# Shaping a minibinder against a fungal kinase domain protein

The target was a fungal-type protein kinase domain-containing protein from Physalacriaceae, and the sequence used may represent a single domain of it.

Target sequence: MGQYWQLVNIDKRERLGHMGKLGEAFWCDFTDVMALLAGSWAGCRIMCIGDSAEGCPPNVLTSEEITEINRSTFYRFTCRYKEIRSTGWVDLRRKVLRNLTKHVYIRRDVVVKALKRDRNGQPGDIGNIMLTNVCWSTDSDCTMMLDLTQGGWAGDRFDVVPLSLVEDDEEDWEDVTEDQVKLTRFALQEM

Starting sequence of the 63-residue minibinder: MFEKFAAVFDEVPDDEIREAIAEANRLADAEGVTNAADRRKQIFRFLFSRFTKRGRKNLRLFR

In silico complex, binder last:
């Protein structure tokens, strides 16, 4: 009986429906989430929160938000967020997922080729990489997956944009696609 | 163990992966790491730091 997870937008106080256990979430391609990040969720703080998480994530919430939670857990607080359904679509050809907080990006075209080989007939996509990096929990199940990236991007700001926005600006944007593919491959083996 | 890590670091020569795993195992033994999942994560961190640009820099420092 593992931990249940919920993807939330902290700025808009919106949540997607219950994602189930983390392994079940990895079977999703997250195309709907990418559409949100190309639109109404662009630039917002994103986190995937486990139901066994205690307290509040460090350095993500404002002091007002922490006061509002008032000795509860952040997970329980986000259960009061407005549940939404993504029905949007985005053309992911030549797109990147950007982490605006850390100034890095992930090339969708590279990810799809690399993870398809590792998933034996199931495509992996940039949403799987985002999930491995935005999970936050104090439960050992989360820390067993990817302690190098667990919580590392949780609460960071993201969007999905054309590759052309980053490809000529190596001083401001770092391509971390190959590193992130390796991290994701390891995470998938551990599941 | 070798085959799984070789699949992750598919551009690294087999002998280099074997040597890195052997060294990571010696370090884990010295630290008394006996939990299998913790051990695999520690070995992964060692290999990642050896074979990637980001791993060689402290992951807690932003670039």
């Amino acid at each position: 009986m593992g931990q249940y997870w919920q993807l939330v937008n902290i700025d808009k106080r919106e949540r997607l429906g219950h994602m189930g256990k983390l392994g079940e979430a990895f079977w999703c391609d997250f195309t709907d989430v990418m559409a949100l990040l190309a639109g109404s969720w662009a630039g917002c703080r994103i986190m995937c929160i486990g139901d066994s998480a205690e307290g509040c994530p460090p350095n993500v919430l404002t002091s007002e938000e922490i006061t509002e939670i008032n000795r509860s857990t952040f997970y329980r607080f986000t259960c009061r967020y407005k549940e939404i359904r993504s029905t949007g679509w985005v053309d992911l050809r030549r797109k990147v997922l950007r982490n605006l907080t850390k100034h890095v990006y992930i090339r969708r075209d590279v990810v799809v080729k690399a993870l398809k080989r590792d998933r034996n007939g199931q495509p992996g996509d940039i949403g799987n990489i985002m999930l491995t990096n935005v999970c936050w929990s104090t439960d050992s199940d989360c820390t067993m997956m990817l302690d190098l990236t667990q919580g590392g991007w949780a609460g960071d700001r993201f969007d999905v944009v054309p590759l052309s926005l980053v490809e000529d600006d190596e001083e401001d944007w770092e391509d971390v696609t190959e590193d992130q593919v390796k991290l994701t491959r390891f995470a998938l083996q551990e599941m | 163990m070798f085959e799984k890590f070789a699949a992750v670091f598919d551009e690294v020569p087999d002998d280099e992966i074997r040597e890195a795993i052997a060294e990571a195992n010696r370090l884990a033994d010295a630290e008394g790491v006996t939990n299998a999942a913790d051990r695999r994560k520690q070995i992964f961190r060692f290999l990642f730091s050896r074979f990637t640009k980001r791993g060689r820099k402290n992951l807690r420092l932003f670039r």

The site on the target was mostly helical. It combined the hydrophobic side chains of M144, M145, L148, L183 and F186 with the acidic D147, E174, E178, D179 and E190 and the basic K182 and R185.

All structures and binding outcomes described here were computed predictions, not measurements. Each mutant was made from the running best, initially the starting design, and compared with it. Replacements always refer to the binder.

## The binder's helices

N58->Y, in helix 4, was strongly disfavored by the calculation. The asparagine had made no lasting contact with the target, yet the mutant could not be placed reliably. Lost contacts therefore did not explain the result, although the larger ring may have been hard to accommodate.

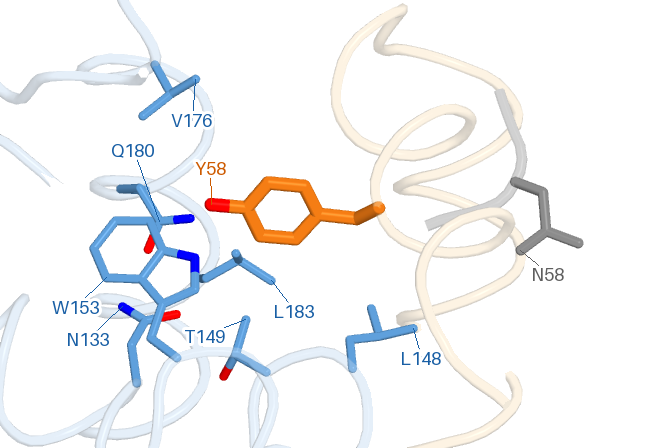
N58->Y laid onto the earlier pose, with the old side chain gray, the new one orange and target residues, including W153, V176 and Q180, blue. Each close-up shows one of several predicted models, with close polar atoms joined by dashes; the description keeps to bonds found in a majority of the models.

The calculation also strongly disfavored F44->D, in helix 3. The phenylalanine had rested against the target's L148, L183 and F186, and with aspartate no dependable binding arrangement emerged. A short, charged side chain would probably leave this hydrophobic patch uncovered while paying a price for shedding its surrounding water.

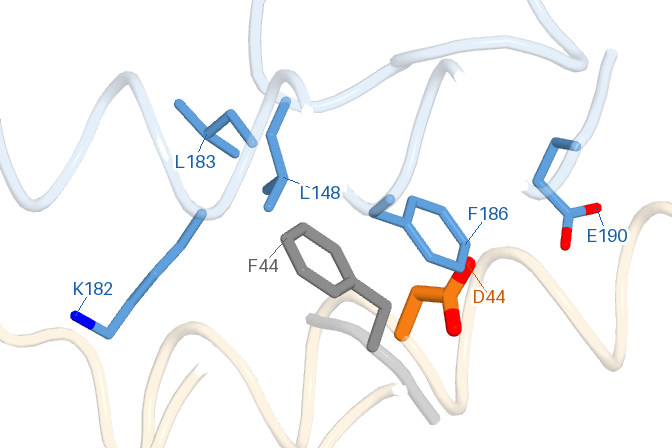
F44->D laid onto the earlier pose, near the target's L148, L183 and F186.

F48->W, one turn along the same helix, was heavily disfavored. The original ring had lain against the target's D179 and L183, whereas the mutant's position was uncertain. Tryptophan preserved aromatic character, so the size or shape of its double ring was the likely difficulty.

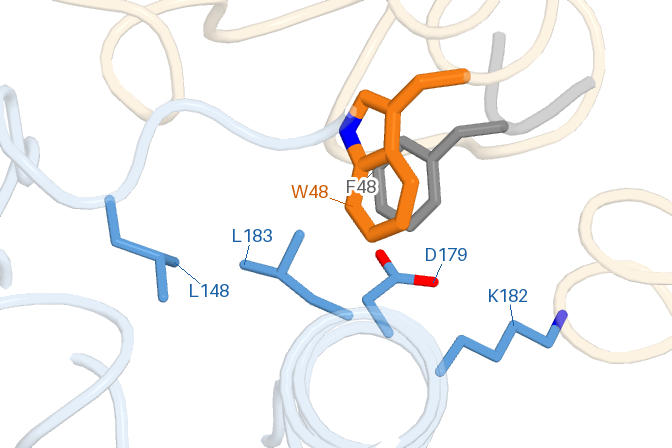
F48->W beside the target's L148, D179, K182 and L183.

In helix 1, V8->D was disfavored by a wide margin. Valine had nestled against the target's K182, R185 and F186, and the mutant gave no reliable complex. Two basic neighbors might seem to invite an acid, but lysine and arginine have long hydrocarbon stems, which together with the phenyl ring probably offered a nonpolar surface.

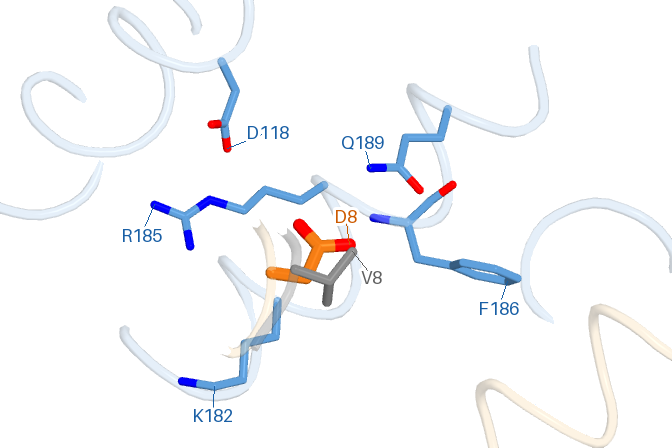
V8->D laid onto the earlier pose, near the target's K182, R185 and F186.

## The charged contacts and their neighbors

D10->Q + R54->Q + R56->E was favored by the calculation and became the running best. In the loop after helix 1, D10 had formed salt bridges with the target's R117 and R185; Q10 instead hydrogen-bonded to the target's D118 and lay against R185. In helix 4, position 54 exchanged a salt bridge with the target's E174 for packing against its V176 and D179, plus a backbone hydrogen bond to D179. Position 56 made no persistent contact in either form.

Exposed salt bridges often contribute little because water competes for the charges, which may explain why these could be given up. No single replacement could be credited, however.

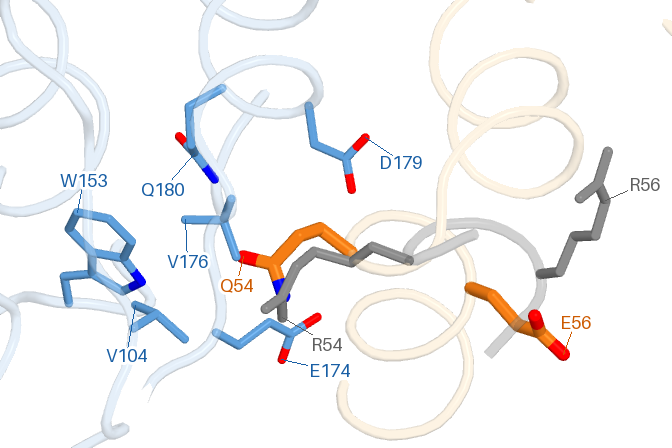
R54->Q + R56->E, with the target's E174, V176 and D179.

R40->H + F44->I + K53->E, spanning helices 3 and 4, was strongly disfavored. The binder's R40 had paired with the target's E190, F44 had covered the hydrophobic patch, and K53 had made a backbone hydrogen bond to the target's D179. The mutant had no trustworthy placement. A lost charge pair, reduced packing or a new acid near D179 could each have contributed.

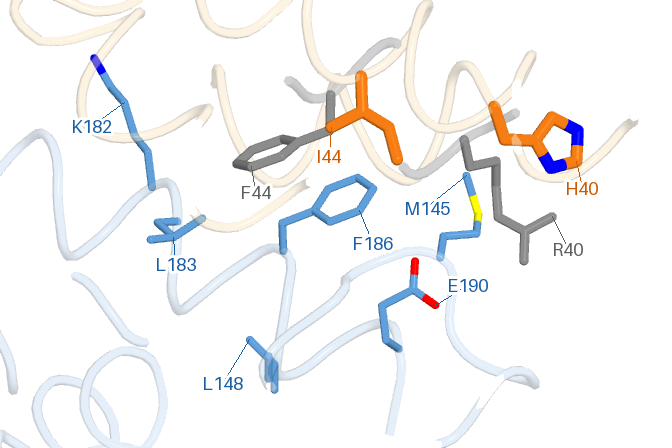
R40->H + F44->I, with the target's L148, L183, F186 and E190.

The calculation heavily disfavored R45->L, in helix 3. In the running best, this arginine donated a hydrogen bond to the backbone of the target's D147. A leucine side chain cannot do so, nor complement the nearby negative charge, which may be why the mutant found no well-defined position.

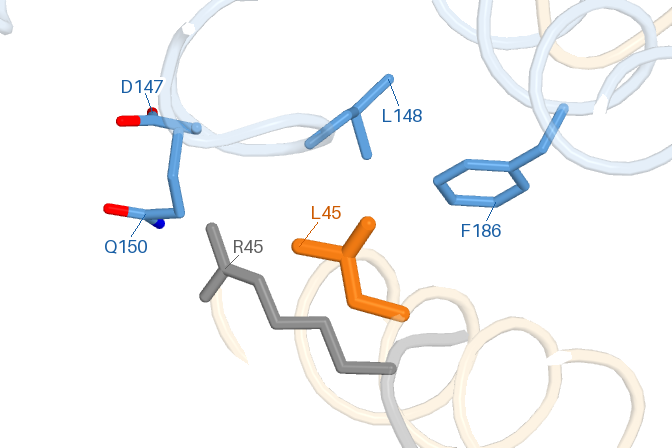
R45->L laid onto the earlier pose, near the target's D147 and L148.

E11->Q, in the loop after helix 1, was strongly disfavored. Glutamate had formed a salt bridge with the target's K182, and the glutamine mutant could not be positioned with confidence. Because the two side chains are almost the same size, the result pointed to the negative charge as the important feature.

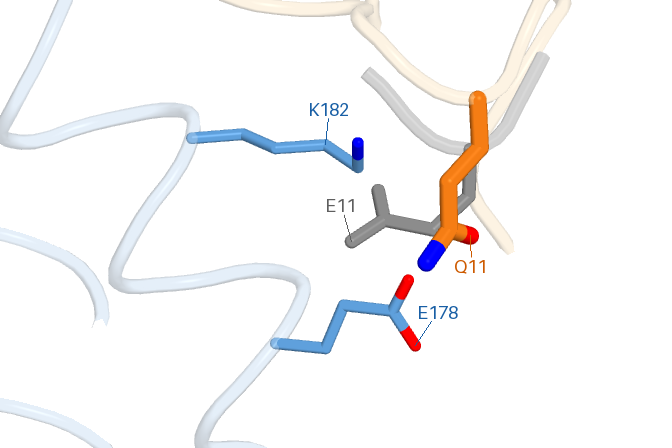
E11->Q beside the target's E178 and K182.

At the same position, E11->D was favored and was carried forward. Aspartate kept the salt bridge with the target's K182, while elsewhere the binder's R45 lost its hydrogen bond to the backbone of the target's D147. Taken with the glutamine mutant, this supported a need for an acid at position 11, though the contacts did not show why the shorter one was preferred.

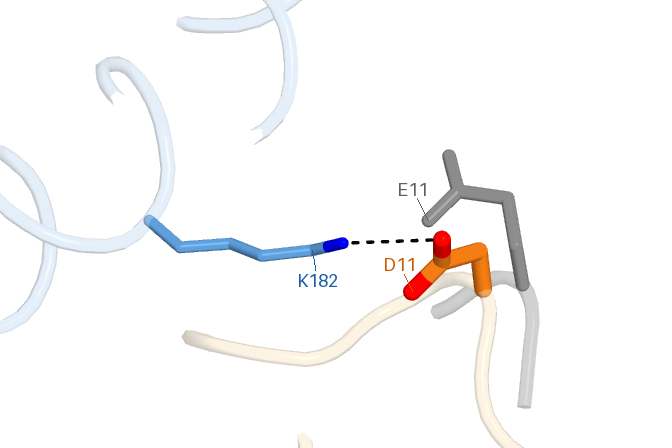
E11->D beside the target's K182.

## The face of helix 3

R40->Y was disfavored by the calculation. Arginine had both leaned on the target's E190 and formed a salt bridge with it, whereas tyrosine lay against the target's M145 and F186. Elsewhere, the binder's F51 gained a backbone hydrogen bond to the target's K182, and R45 lost the salt bridge it then had with the target's D147. The new contacts apparently did not repay the loss of these charge pairs.

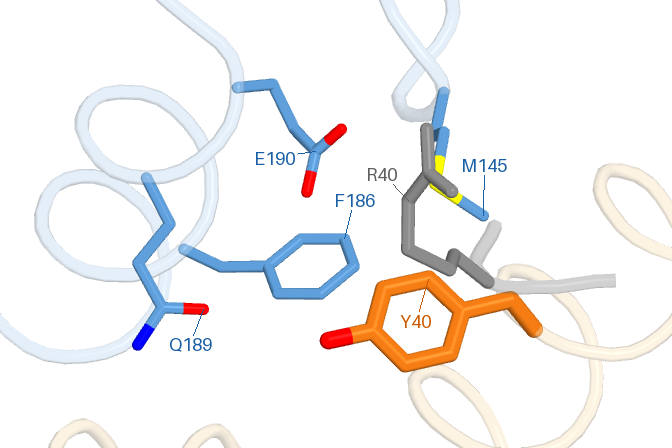
R40->Y among the target's M145, F186, Q189 and E190.

The combination R40->Y + R45->L + F48->Y was likewise disfavored. Y40 touched the target's F186 and E190 and hydrogen-bonded to its Q189, while L45 met the target's L148. Y48 stayed against the target's L183 and made a hydrogen bond to the backbone of D179. The arginine salt bridges to the target's E190 and D147 were gone, a plausible cost, but a combined outcome could not reveal the effect of each replacement.

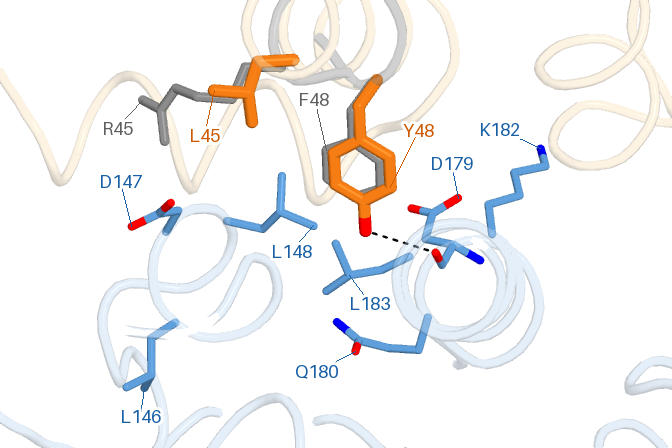
R45->L + F48->Y, with the target's D147, L148, D179 and L183.

On its own, F48->Y was favored, and this mutant became the running best. Tyrosine preserved the ring's packing against the target's D179 and L183 and added a hydrogen bond to the D179 backbone. Its hydroxyl thus seemed to supply a polar contact without sacrificing the existing fit. In the preceding combination, the other replacements had probably masked this benefit.

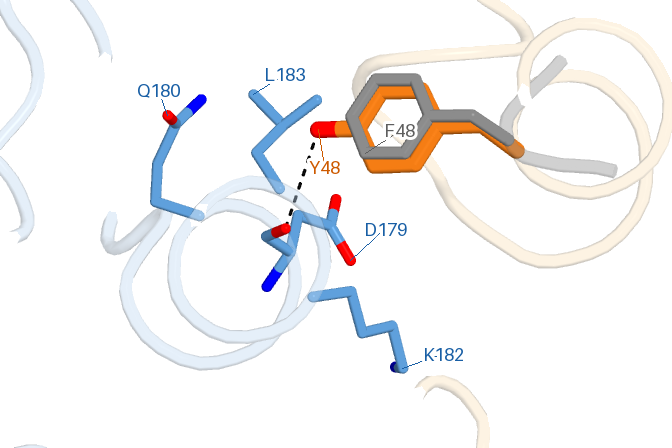
F48->Y beside the target's D179, Q180, K182 and L183.

Y48->T was disfavored by a large margin. The tyrosine's packing and hydrogen bond gave way to a complex too uncertain to interpret. Threonine also carries a hydroxyl, but it was probably too short to reach the backbone of the target's D179 or to cover L183.

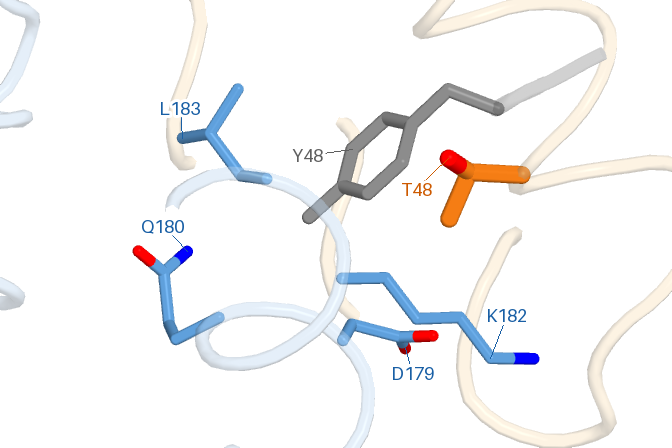
Y48->T beside the target's D179, Q180, K182 and L183.

## Helices 1 and 3 around the target's F186 and Q189

The calculation strongly disfavored K4->R + K41->R + F44->Y. In helix 1, R4 kept the backbone hydrogen bond to the target's Q189, packed against that residue and added a salt bridge to E190. In helix 3, K41 had lain across the target's M144, L148 and F186, but R41 only grazed its T143, L146 and F186. Y44 retained contact with the target's L183 and F186 but lost L148.

Elsewhere, the binder's Y48 stopped packing against the target's D179 and L183. The binder's F51 gained a backbone hydrogen bond to the target's K182, and D11 no longer sat close to the like charge of the target's E178. Looser packing along helix 3 appeared to outweigh the polar gains, though no individual replacement could be blamed.

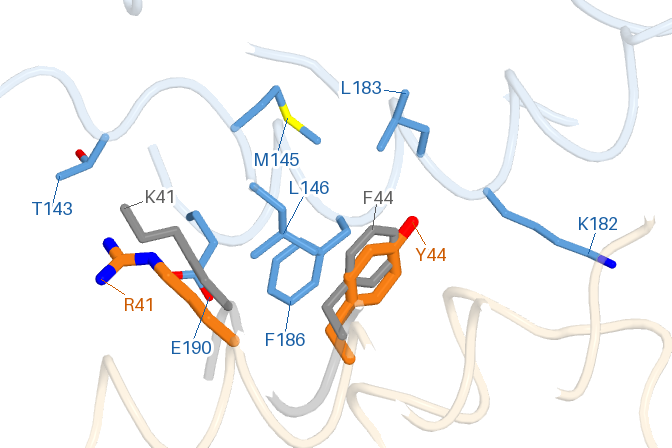
K41->R + F44->Y, with the target's T143, L146, L183 and F186.

V8->D + K41->F + F44->Y was also heavily disfavored. All three original residues had contacted the target's F186, and the mutant lacked a reliable binding geometry. V8->D had already been damaging alone and might have sufficed here, so little could be concluded about the two aromatic replacements.

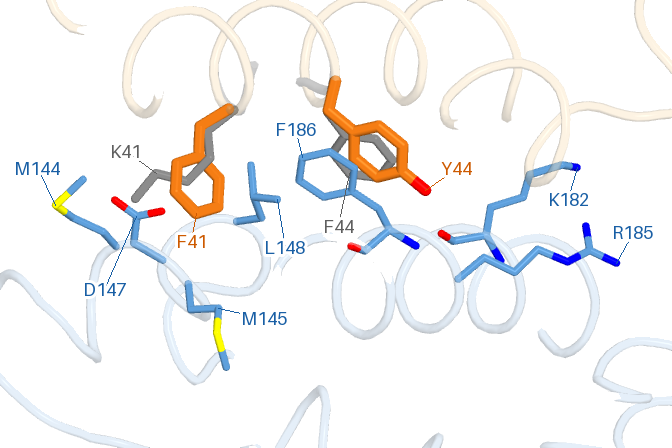
K41->F + F44->Y laid onto the earlier pose, near the target's M144, L148 and F186.

The calculation was essentially indifferent to A7->E, in helix 1, and the replacement was not kept. Alanine had only brushed the target's R185 and Q189, whereas glutamate hydrogen-bonded to Q189. The new bond may have been worth little more than the bonds to water that it displaced.

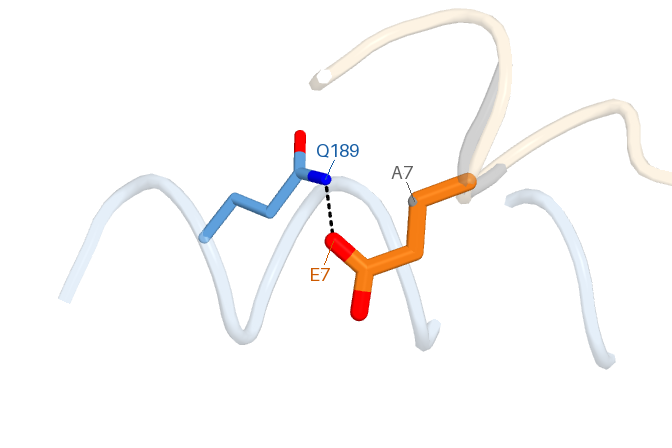
A7->E beside the target's Q189.

V8->D, made alone in the updated running best, was again strongly disfavored. Valine had packed against the target's K182, R185 and F186 and made a backbone hydrogen bond to R185; with aspartate, the binder could not be placed dependably. The gains made elsewhere had apparently not relieved the need for a nonpolar side chain here.

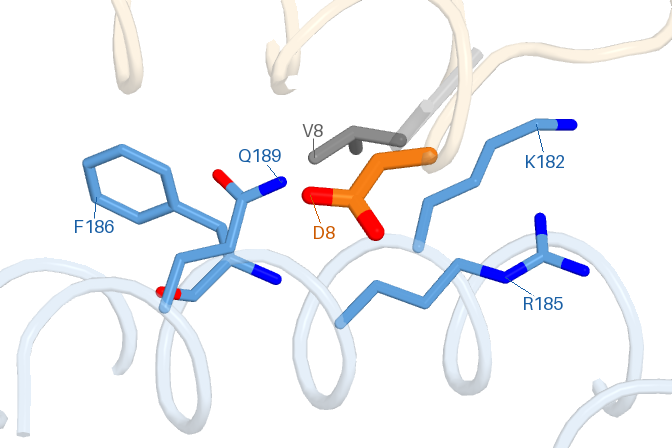
V8->D laid onto the earlier pose, near the target's K182, R185, F186 and Q189.

## The interface as a whole

The overall best design carried D10->Q + E11->D + F48->Y + R54->Q + R56->E. The calculation strongly favored it over the starting design, and its interface was predicted with confidence.

Final sequence: MFEKFAAVFQDVPDDEIREAIAEANRLADAEGVTNAADRRKQIFRFLYSRFTKQGEKNLRLFR

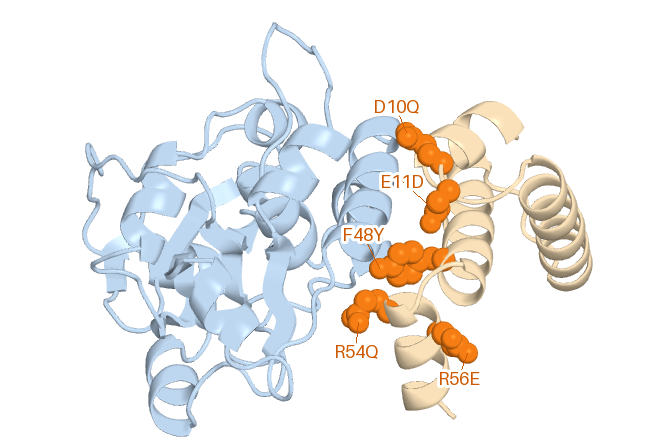
The whole final complex, with the target pale blue, the binder pale orange and the side chains that differ from the start as orange spheres.

The predictions favored a binder that covered the target's L148, L183 and F186, using a small hydrophobic valine at position 8, phenylalanine at 44 and tyrosine at 48, supported by F5 and K41. Position 48 appeared to need a single aromatic ring, preferably with a hydroxyl able to reach the backbone of the target's D179.

Around that center, they favored an acid at binder position 11, aspartate over glutamate, facing the target's K182, and arginines at 40 and 45 facing its E190 and D147. Glutamines at 10 and 54 and glutamate at 56 were supported only as a group.

The predictions argued against aspartate at 8 or 44, tryptophan or threonine at 48, loss of charge at 11 and tyrosine at 58. They also discouraged trading the arginines at 40 and 45 for extra packing, or adding polar contacts at the expense of the close fit of helix 3.